# Minibinder design against a Streptomyces peptidoglycan binding-like domain-containing protein

Target sequence: MRLKTLSVRAGLLAATAALGIGSLLAPPATAATPPSTISKGDTGHGVWCVQHAVNNYYKTYYGKSSGPLTEDAAFGTSTADWVAWYQGRYGLHADSVVGKSTGFWIITDDGYYSNYCKAYVPHGSHP

Starting binder: SPYPIGGLTPEQARLYMELVRELKGLFGKINKAKTEEDVEALYRQAQAAIERYRELLGDTEDVRYKILAKKDLAEKVYKDQMKEVRKAQQ

A model of the two together, with the target as the first chain:
Amino acid sequence: MRLKTLSVRAGLLAATAALGIGSLLAPPATAATPPSTISKGDTGHGVWCVQHAVNNYYKTYYGKSSGPLTEDAAFGTSTADWVAWYQGRYGLHADSVVGKSTGFWIITDDGYYSNYCKAYVPHGSHP
Amino acid sequence: SPYPIGGLTPEQARLYMELVRELKGLFGKINKAKTEEDVEALYRQAQAAIERYRELLGDTEDVRYKILAKKDLAEKVYKDQMKEVRKAQQ
């Protein structure tokens, strides 16, 4: 049983999380084509970008130090619910599906990581 | 940090995060304000902060939309708390 171990393996996960926001989110130098949508069941860098932007919006709105989502790069029910909330804040159809319109604001709200996230999040012109 | 993708320079990113930090503080205060006068004064401080950082960040499309999003957010915080204060005065 590996509960609460401070092993090299736990350290690698923590170090990846501590170092890895930048490292995990550093795309290849070549351009990538993001998927057409991101939604429930998806995983990966694009999902992290969605979670990060929603958390940034939440934290700024409420003046808080943490947002409602774990930035685990897994689009589960909690991420879907908060994406619907986020879509509502921007006057979008609150379908929990990140298409080009939702993705535009996701990219905008990713802050420092906006250009990194363009490789992974569908985005278009200002909705 | 040496990102390969354009957009905000490291200096622009630092300035934008300073704005975000200042706005988080101001919005936290707005959310606790109990009079219309206090909500209004804090909202004007948020608007002034956004304008100061808009000038420092320059005029690229990415910066414009980041600033637009923060203006919209400040207005929402203002309207939401003003509603609560007015309701409590009834």
């Amino acid at each position: 049983m590996r509960l609460k171990t401070l092993s090299v393996r736990a350290g690698l996960l923590a170090a990846t999380a501590a170092l890895g926001i930048g490292s995990l989110l550093a795309p290849p130098a070549t351009a990538a084509t993001p998927p057409s949508t991101i939604s429930k069941g998806d995983t990966g860098h694009g999902v992290w970008c969605v979670q990060h932007a929603v958390n940034n919006y939440y934290k700024t709105y409420y003046g808080k130090s943490s947002g409602p989502l774990t930035e685990d790069a897994a689009f589960g029910t909690s991420t879907a619910d908060w994406v619907a909330w986020y879509q509502g804040r921007y006057g979008l159809h609150a379908d929990s599906v990140v298409g080009k319109s939702t993705g535009f604001w996701i990219i905008t709200d990713d802050g420092y990581y906006s250009n990194y996230c363009k490789a992974y999040v569908p985005h278009g012109s200002h909705p | 940090s040496p990102y390969p993708i354009g957009g905000l320079t490291p200096e622009q990113a630092r300035l934008y995060m300073e704005l975000v930090r200042e706005l988080k503080g101001l919005f936290g205060k707005i959310n606790k304000a109990k009079t219309e006068e206090d909500v209004e004064a804090l909202y004007r401080q948020a608007q002034a902060a956004i304008e100061r950082y808009r000038e420092l960040l320059g005029d690229t499309e990415d910066v414009r939309y980041k600033i637009l999003a923060k203006k919209d957010l400040a207005e929402k915080v203002y309207k939401d708390q003003m509603k609560e204060v007015r309701k409590a005065q009834q």

All structures and binding effects described here are computed predictions, not measurements.

## Helices 1 and 3 along the target surface

Step 1 mutates the starting binder, the first parent, changing Tyr3 to Ile, Lys66 to Thr and Leu68 to Asn. In the prediction, this seems to hurt binding badly. The parent's Lys66, on helix 3, lies against target Gly111 and hydrogen-bonds to target Ser114, while Leu68 only grazes the target and Tyr3 has no lasting contact. The variant cannot be placed reliably, so the loss of the lysine is only a plausible cause.

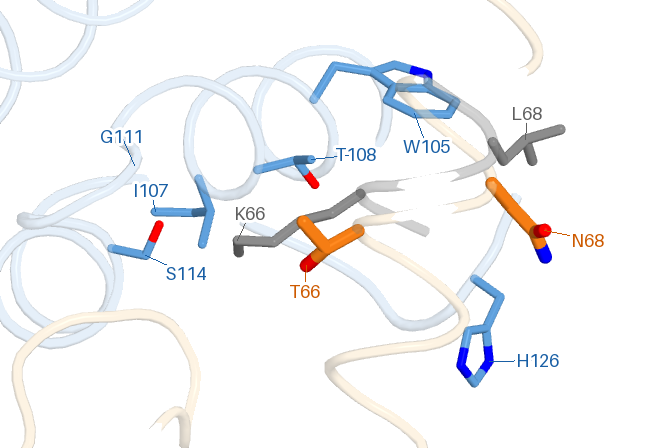
Lys66 to Thr and Leu68 to Asn near target Trp105, Gly111 and Ser114, with old side chains gray, new ones orange and target residues blue. Here and below, any dashes link polar atoms that lie close in one sampled model; some don't hold up in repeat predictions, and the text doesn't count them.

Step 2 changes Asn31 to Val and Leu68 to Val. Predicted affinity trails the parent's by a wide margin. Asn31, on helix 1, hydrogen-bonds to the backbone of target Tyr61 and Tyr62, which a valine side chain cannot do. That may explain the drop, but no dependable complex emerges and position 68 could share the blame.

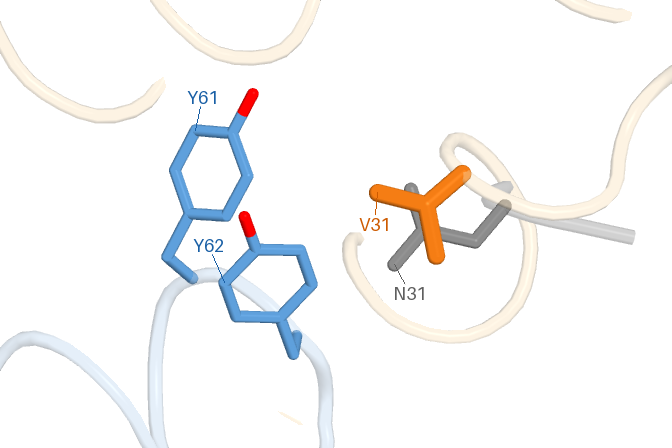
Asn31 to Val beside target Tyr61 and Tyr62.

Step 3 combines Ala69 to His, Asp72 to Phe and Lys76 to Ser on helix 3. The computed verdict is strongly destabilizing for binding. His69 hydrogen-bonds to target Tyr90, and Phe72 meets target Arg89 and Tyr90, but Ser76 gives up the lysine's bond to the target Arg89 backbone. Helix 1 also loses a hydrogen bond. These losses, or crowding at position 69, may outweigh the added contacts.

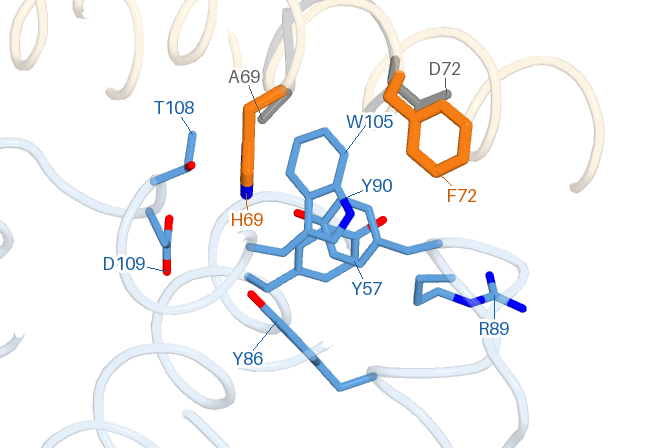
Ala69 to His and Asp72 to Phe among target Tyr57, Arg89, Tyr90 and Trp105.

Step 4 introduces Phe27 to Gln, Leu73 to His and Asp80 to Tyr. Modelled binding is severely impaired. In the parent, Phe27 touches target Thr60, Leu73 nestles among target Tyr57, Thr60 and Tyr61, and Asp80 bonds to target Tyr61 and Arg89. Polar histidine may suit that largely aromatic patch poorly, though without a trustworthy complex the cause stays open.

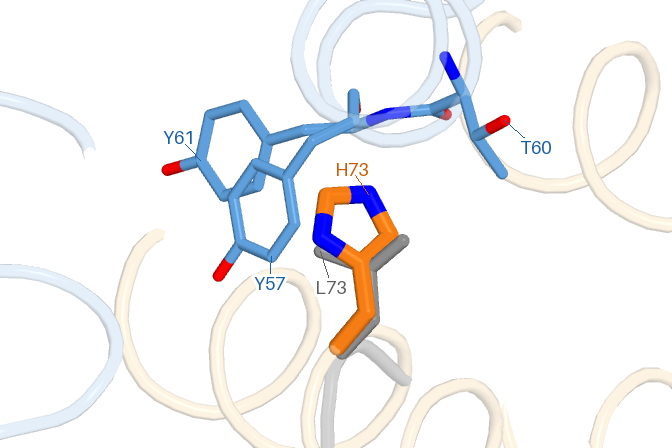
Leu73 to His, overlaid on the parent's pose, with target Tyr57, Thr60 and Tyr61.

Step 5 changes Lys24 to Met and Asp72 to Glu, which seems to hurt predicted binding greatly. Met24 keeps the lysine's contact with target Thr60 but trades target Lys59 for Gly63, while Glu72 stays at the margin. The binder shifts, and its Asn31 and Lys76 each lose a bond to the target backbone, a possible source of the penalty.

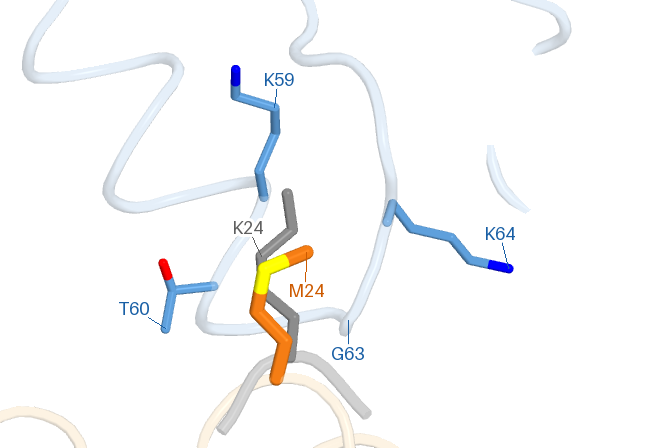
Lys24 to Met near target Lys59, Thr60, Gly63 and Lys64.

Step 6 tries Ala13 to Ser, Lys66 to Val and Met82 to Ile. Expected affinity falls far short of the parent's. Position 13 lets go of target Tyr112, position 66 loses target Gly111 and Ser114, and position 82 remains off the interface. The binder moves and Lys76 loses its hydrogen bond, suggesting that the contacts with this target loop help set the pose.

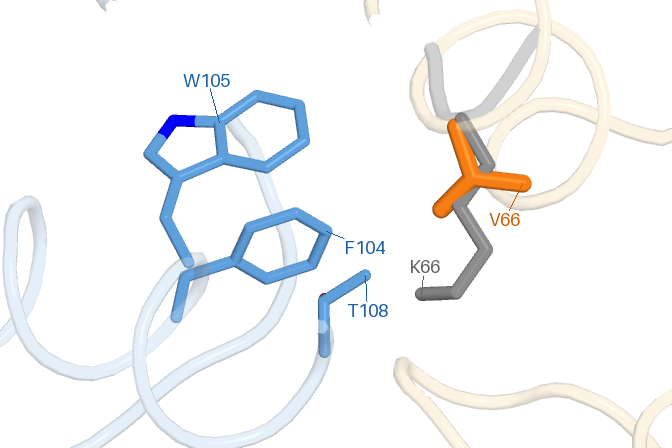
Lys66 to Val near target Phe104, Trp105 and Thr108, with the parent overlaid on the new pose.

## Helix 3 and the target's aromatic residues

Step 7 makes Pro4 to Ser, Leu73 to Met and Lys76 to Asn. The set is predicted to be strongly stabilizing for binding, and the variant becomes the parent. Ser4 hydrogen-bonds to target Asn115, where proline had no steady partner. Its loop neighbors engage too: Ile5 settles against target Gly111 and Tyr112, and the Gly6 backbone bonds to target Ser114.

On helix 3, flexible Met73 keeps the leucine's partners. Asn76 retains the bond to the target Arg89 backbone and adds packing and a backbone hydrogen bond with target Tyr61. Helix 1 gives up some contacts, but the docked loop and closer hold on target Tyr61 plausibly more than compensate. No single mutation can be credited.

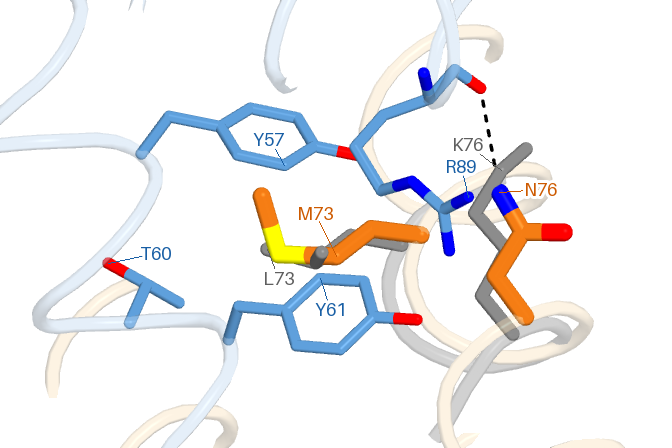
Leu73 to Met and Lys76 to Asn with target Tyr57, Thr60, Tyr61 and Arg89.

Step 8 changes Tyr65 to Ile, Ala69 to Leu and Asp72 to Glu. Computed binding is impaired. Tyr65 rests against target Phe104 and His126, packing that isoleucine largely forfeits. Leu69 reaches beyond target Trp105 to target Tyr90 and Thr108, and Glu72 finds no partner. The binder shifts and its N-terminal loop loses contacts, perhaps because extra bulk at position 69 displaces the helix.

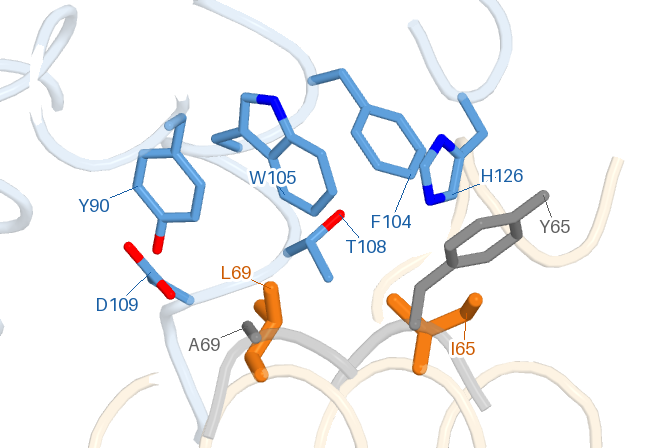
Ala69 to Leu and Tyr65 to Ile near target Tyr90, Phe104, Trp105 and His126.

Step 9 combines Phe27 to Ile, Leu68 to Ala and Asp80 to Ala. As modelled, these seem to hurt binding considerably. Position 27 leaves target Thr60 and Tyr61 for Tyr62, and Ala80 cannot make the aspartate's hydrogen bond to target Tyr61. Position 68 is unengaged either way. A looser hold on that tyrosine may be responsible, along with lost hydrogen bonds from binder Ser4 and Gly6.

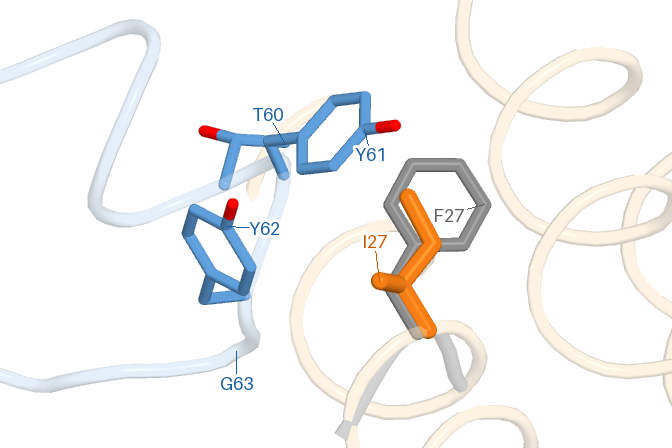
Phe27 to Ile beside target Thr60, Tyr61 and Tyr62.

Step 10 pairs Leu68 to Tyr with Asp80 to Leu. Predicted affinity trails that of the parent. Tyr68 gains contact with target Trp105, but Leu80 merely brushes target Tyr61 instead of bonding to it. Together with steps 4 and 9, this suggests that position 80 benefits from a short hydrogen-bond acceptor.

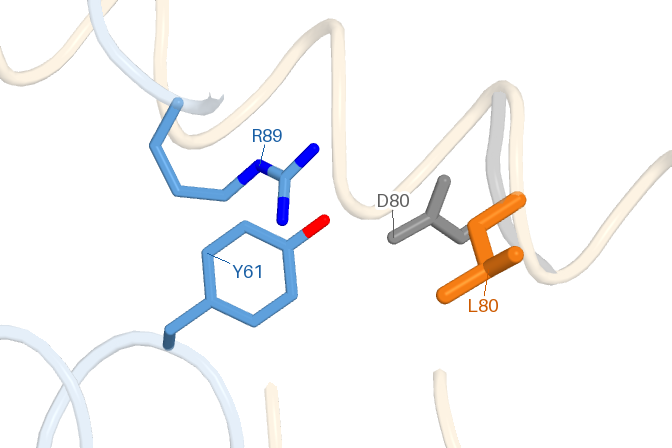
Asp80 to Leu near target Tyr61 and Arg89.

Step 11 changes Tyr65 to Phe and Lys70 to Ala. The computed verdict is roughly neutral for binding, and the parent stays. Phe65 keeps a ring against target Phe104 while exchanging target His126 for Pro127. Ala70 removes the salt bridge to target Asp109. Neither that bridge nor the tyrosine hydroxyl appears essential, although a new bond from binder Lys66 to the target Thr108 backbone may compensate.

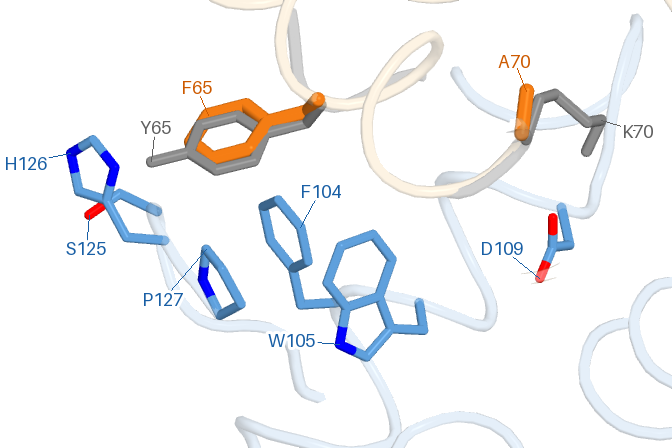
Tyr65 to Phe and Lys70 to Ala with target Phe104, Asp109, His126 and Pro127.

Step 12 introduces Arg14 to Leu, Met73 to Trp and Val77 to Ile. Binding is predicted to be heavily impaired. The parent's Met73 and Val77 both lie against target Tyr61, whereas Arg14 is peripheral. Enlarging both helix 3 residues may overfill the site, but the variant yields no reliable arrangement in which to check this.

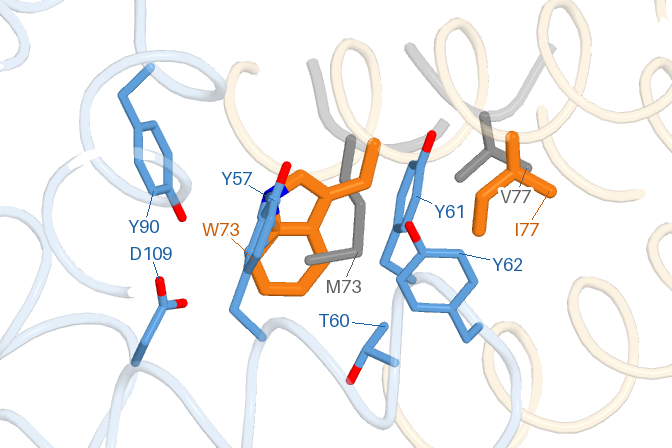
Met73 to Trp and Val77 to Ile near target Tyr57, Thr60 and Tyr61.

## The N-terminal loop and the flanks of the interface

Step 13 tries Tyr3 to Glu, Ala69 to Thr and Lys70 to Arg, which seems to hurt computed binding. In the parent, Tyr3 leans on target Tyr112 and Tyr113, whereas charged Glu3 hardly reaches the first of them. Thr69 adds contact with target Tyr90, and Arg70 preserves the salt bridge to target Asp109. Lost aromatic packing or a branched side chain at position 69 could account for the decline.

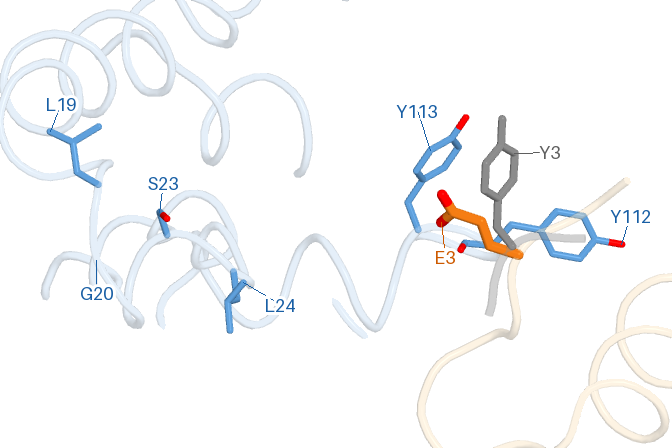
Tyr3 to Glu beside target Tyr112 and Tyr113.

Step 14 makes Tyr3 to Met, Tyr65 to Asn and Ala69 to Phe. Modelled affinity lies far below the parent's. Met3 finds target Tyr113 and Tyr116, but Asn65 abandons target Phe104 and His126. Phe69 spreads across target Tyr57, Tyr90, Trp105 and Asp109. Every enlargement of Ala69 adds contacts yet accompanies a poorer prediction, which hints at limited room, though none is tested alone.

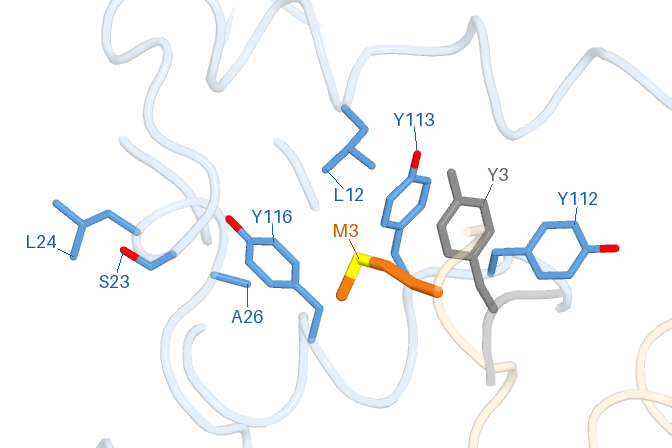
Tyr3 to Met near target Tyr112, Tyr113 and Tyr116.

Step 15 changes Arg14 to Gln and Leu23 to Val on helix 1. The predicted effect on binding is about neutral, and neither is carried forward. Before and after, position 14 only skims target Tyr112 and position 23 only skims target Thr60. Such glancing contacts presumably contribute little.

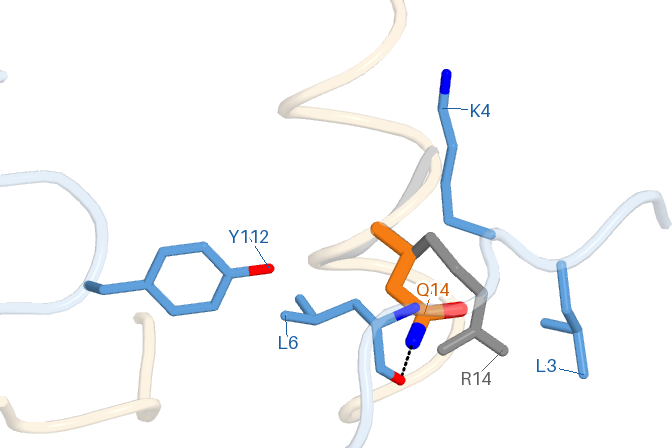
Arg14 to Gln near target Tyr112, with the parent overlaid on the new pose.

Step 16 pairs Phe27 to Gln with Tyr65 to His. Expected binding is essentially preserved, and the parent is retained. Gln27 replaces the ring's packing with a hydrogen bond to the target Thr60 backbone, and binder Val20 picks up the same threonine. His65 stays against target His126 but loses target Phe104. The exchanges appear to balance, making Gln27 a less likely culprit in step 4.

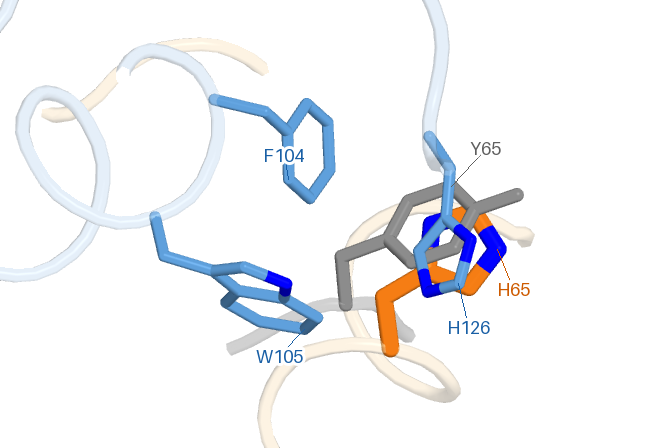
Tyr65 to His with target Phe104, Trp105 and His126.

Step 17 changes Ser4 to Thr and Asp72 to Ile. In the prediction this seems to help binding, and the variant becomes the parent. Thr4 gives up the hydrogen bond to target Asn115. Ile72 lies against target Tyr90, where aspartate only grazed target Arg89. Binder Lys24, Tyr65 and Leu68 also gain contacts, with target Lys59, Pro127 and Trp105 respectively. Replacing a charge with a nonpolar side chain beside an aromatic ring is a reasonable explanation, but the mutations are not separated.

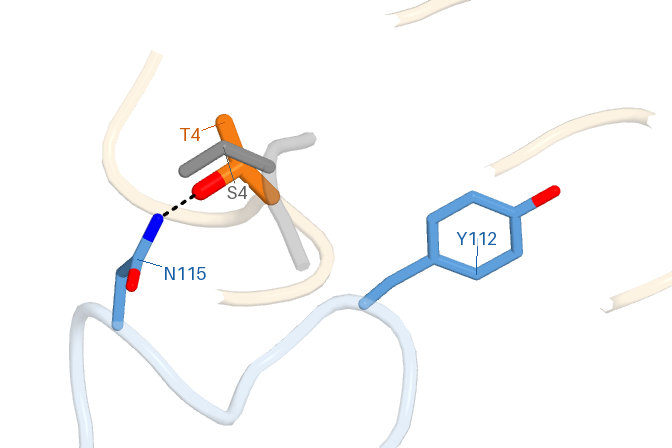
Ser4 to Thr near target Tyr112 and Asn115.

Step 18 combines Tyr3 to Phe, Lys24 to Tyr and Ile72 to Leu. Computed affinity about equals that of the parent, which is kept. Phe3 loosens from target Tyr112. Tyr24 still lies along target Lys59, Gly63 and Lys64, though without the lysine's hydrogen bond or its contact with target Thr60. Leu72 holds on to target Tyr90, suggesting that either aliphatic side chain serves.

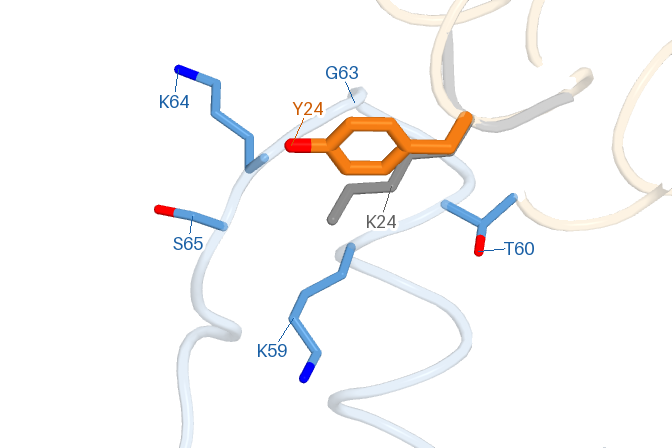
Lys24 to Tyr along target Lys59, Thr60, Gly63 and Lys64.

Step 19 introduces Tyr16 to Ser, Phe27 to Trp and Tyr65 to Met. The modelled verdict is destabilizing for binding. Position 16 has no steady contact in either form, Trp27 keeps target Thr60 and Tyr61, and Met65 keeps target Phe104 and His126 but not Pro127. Binder Gly6 loses its bond to target Ser114, while other contacts appear. These mixed changes do not clearly explain the result.

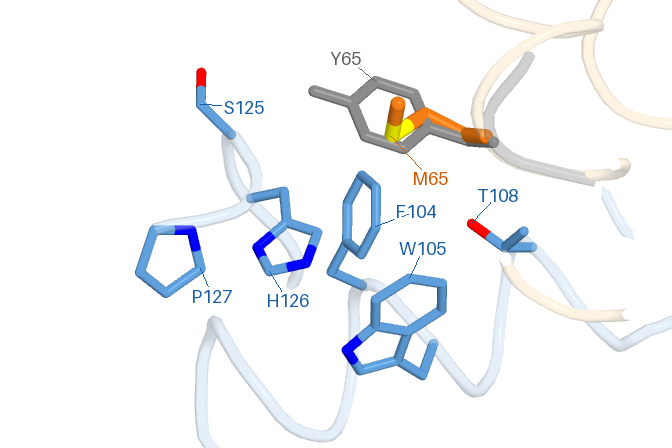
Tyr65 to Met near target Phe104, His126 and Pro127.

## The whole interface

The best design overall comes from step 17 and is predicted to bind far better than the start. It carries Pro4 to Thr (by way of Ser), Asp72 to Ile, Leu73 to Met and Lys76 to Asn.

Final binder: SPYTIGGLTPEQARLYMELVRELKGLFGKINKAKTEEDVEALYRQAQAAIERYRELLGDTEDVRYKILAKKIMAENVYKDQMKEVRKAQQ

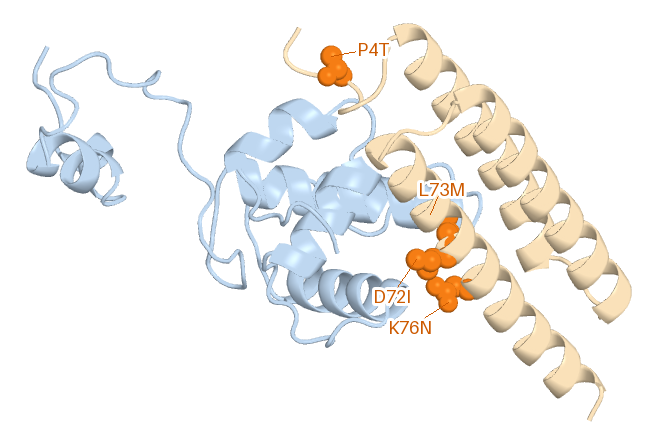
The final complex, with the target pale blue, the binder pale orange and side chains that differ from the start as orange spheres.

The predictions favor a binder whose helix 3 covers the target's aromatic residues. Around target Tyr61, that means flexible, nonpolar Met73, compact Val77, and hydrogen bonds from Asn76 and Asp80. Against target Tyr90 and Trp105, it means small Ala69 flanked by Leu68 and an Ile or Leu at 72. Near target Phe104 and His126, position 65 fares best with a ring, whether Tyr, Phe or His.

They also favor an N-terminal loop laid along target Gly111 to Ser114 through binder Tyr3, Ile5 and the Gly6 backbone. On helix 1, Asn31 supplies a bond to the target backbone, while position 24 accepts Lys or Tyr and position 27 accepts Phe or Gln. The binder's Lys70 salt bridge appears dispensable.

The predictions disfavor enlarging Ala69, placing a ring at 73, putting Glu at 72, removing the ring at 65, or replacing Asn31, Lys66 or Asp80 with the residues tried. Because every step combines mutations, these preferences remain inferences.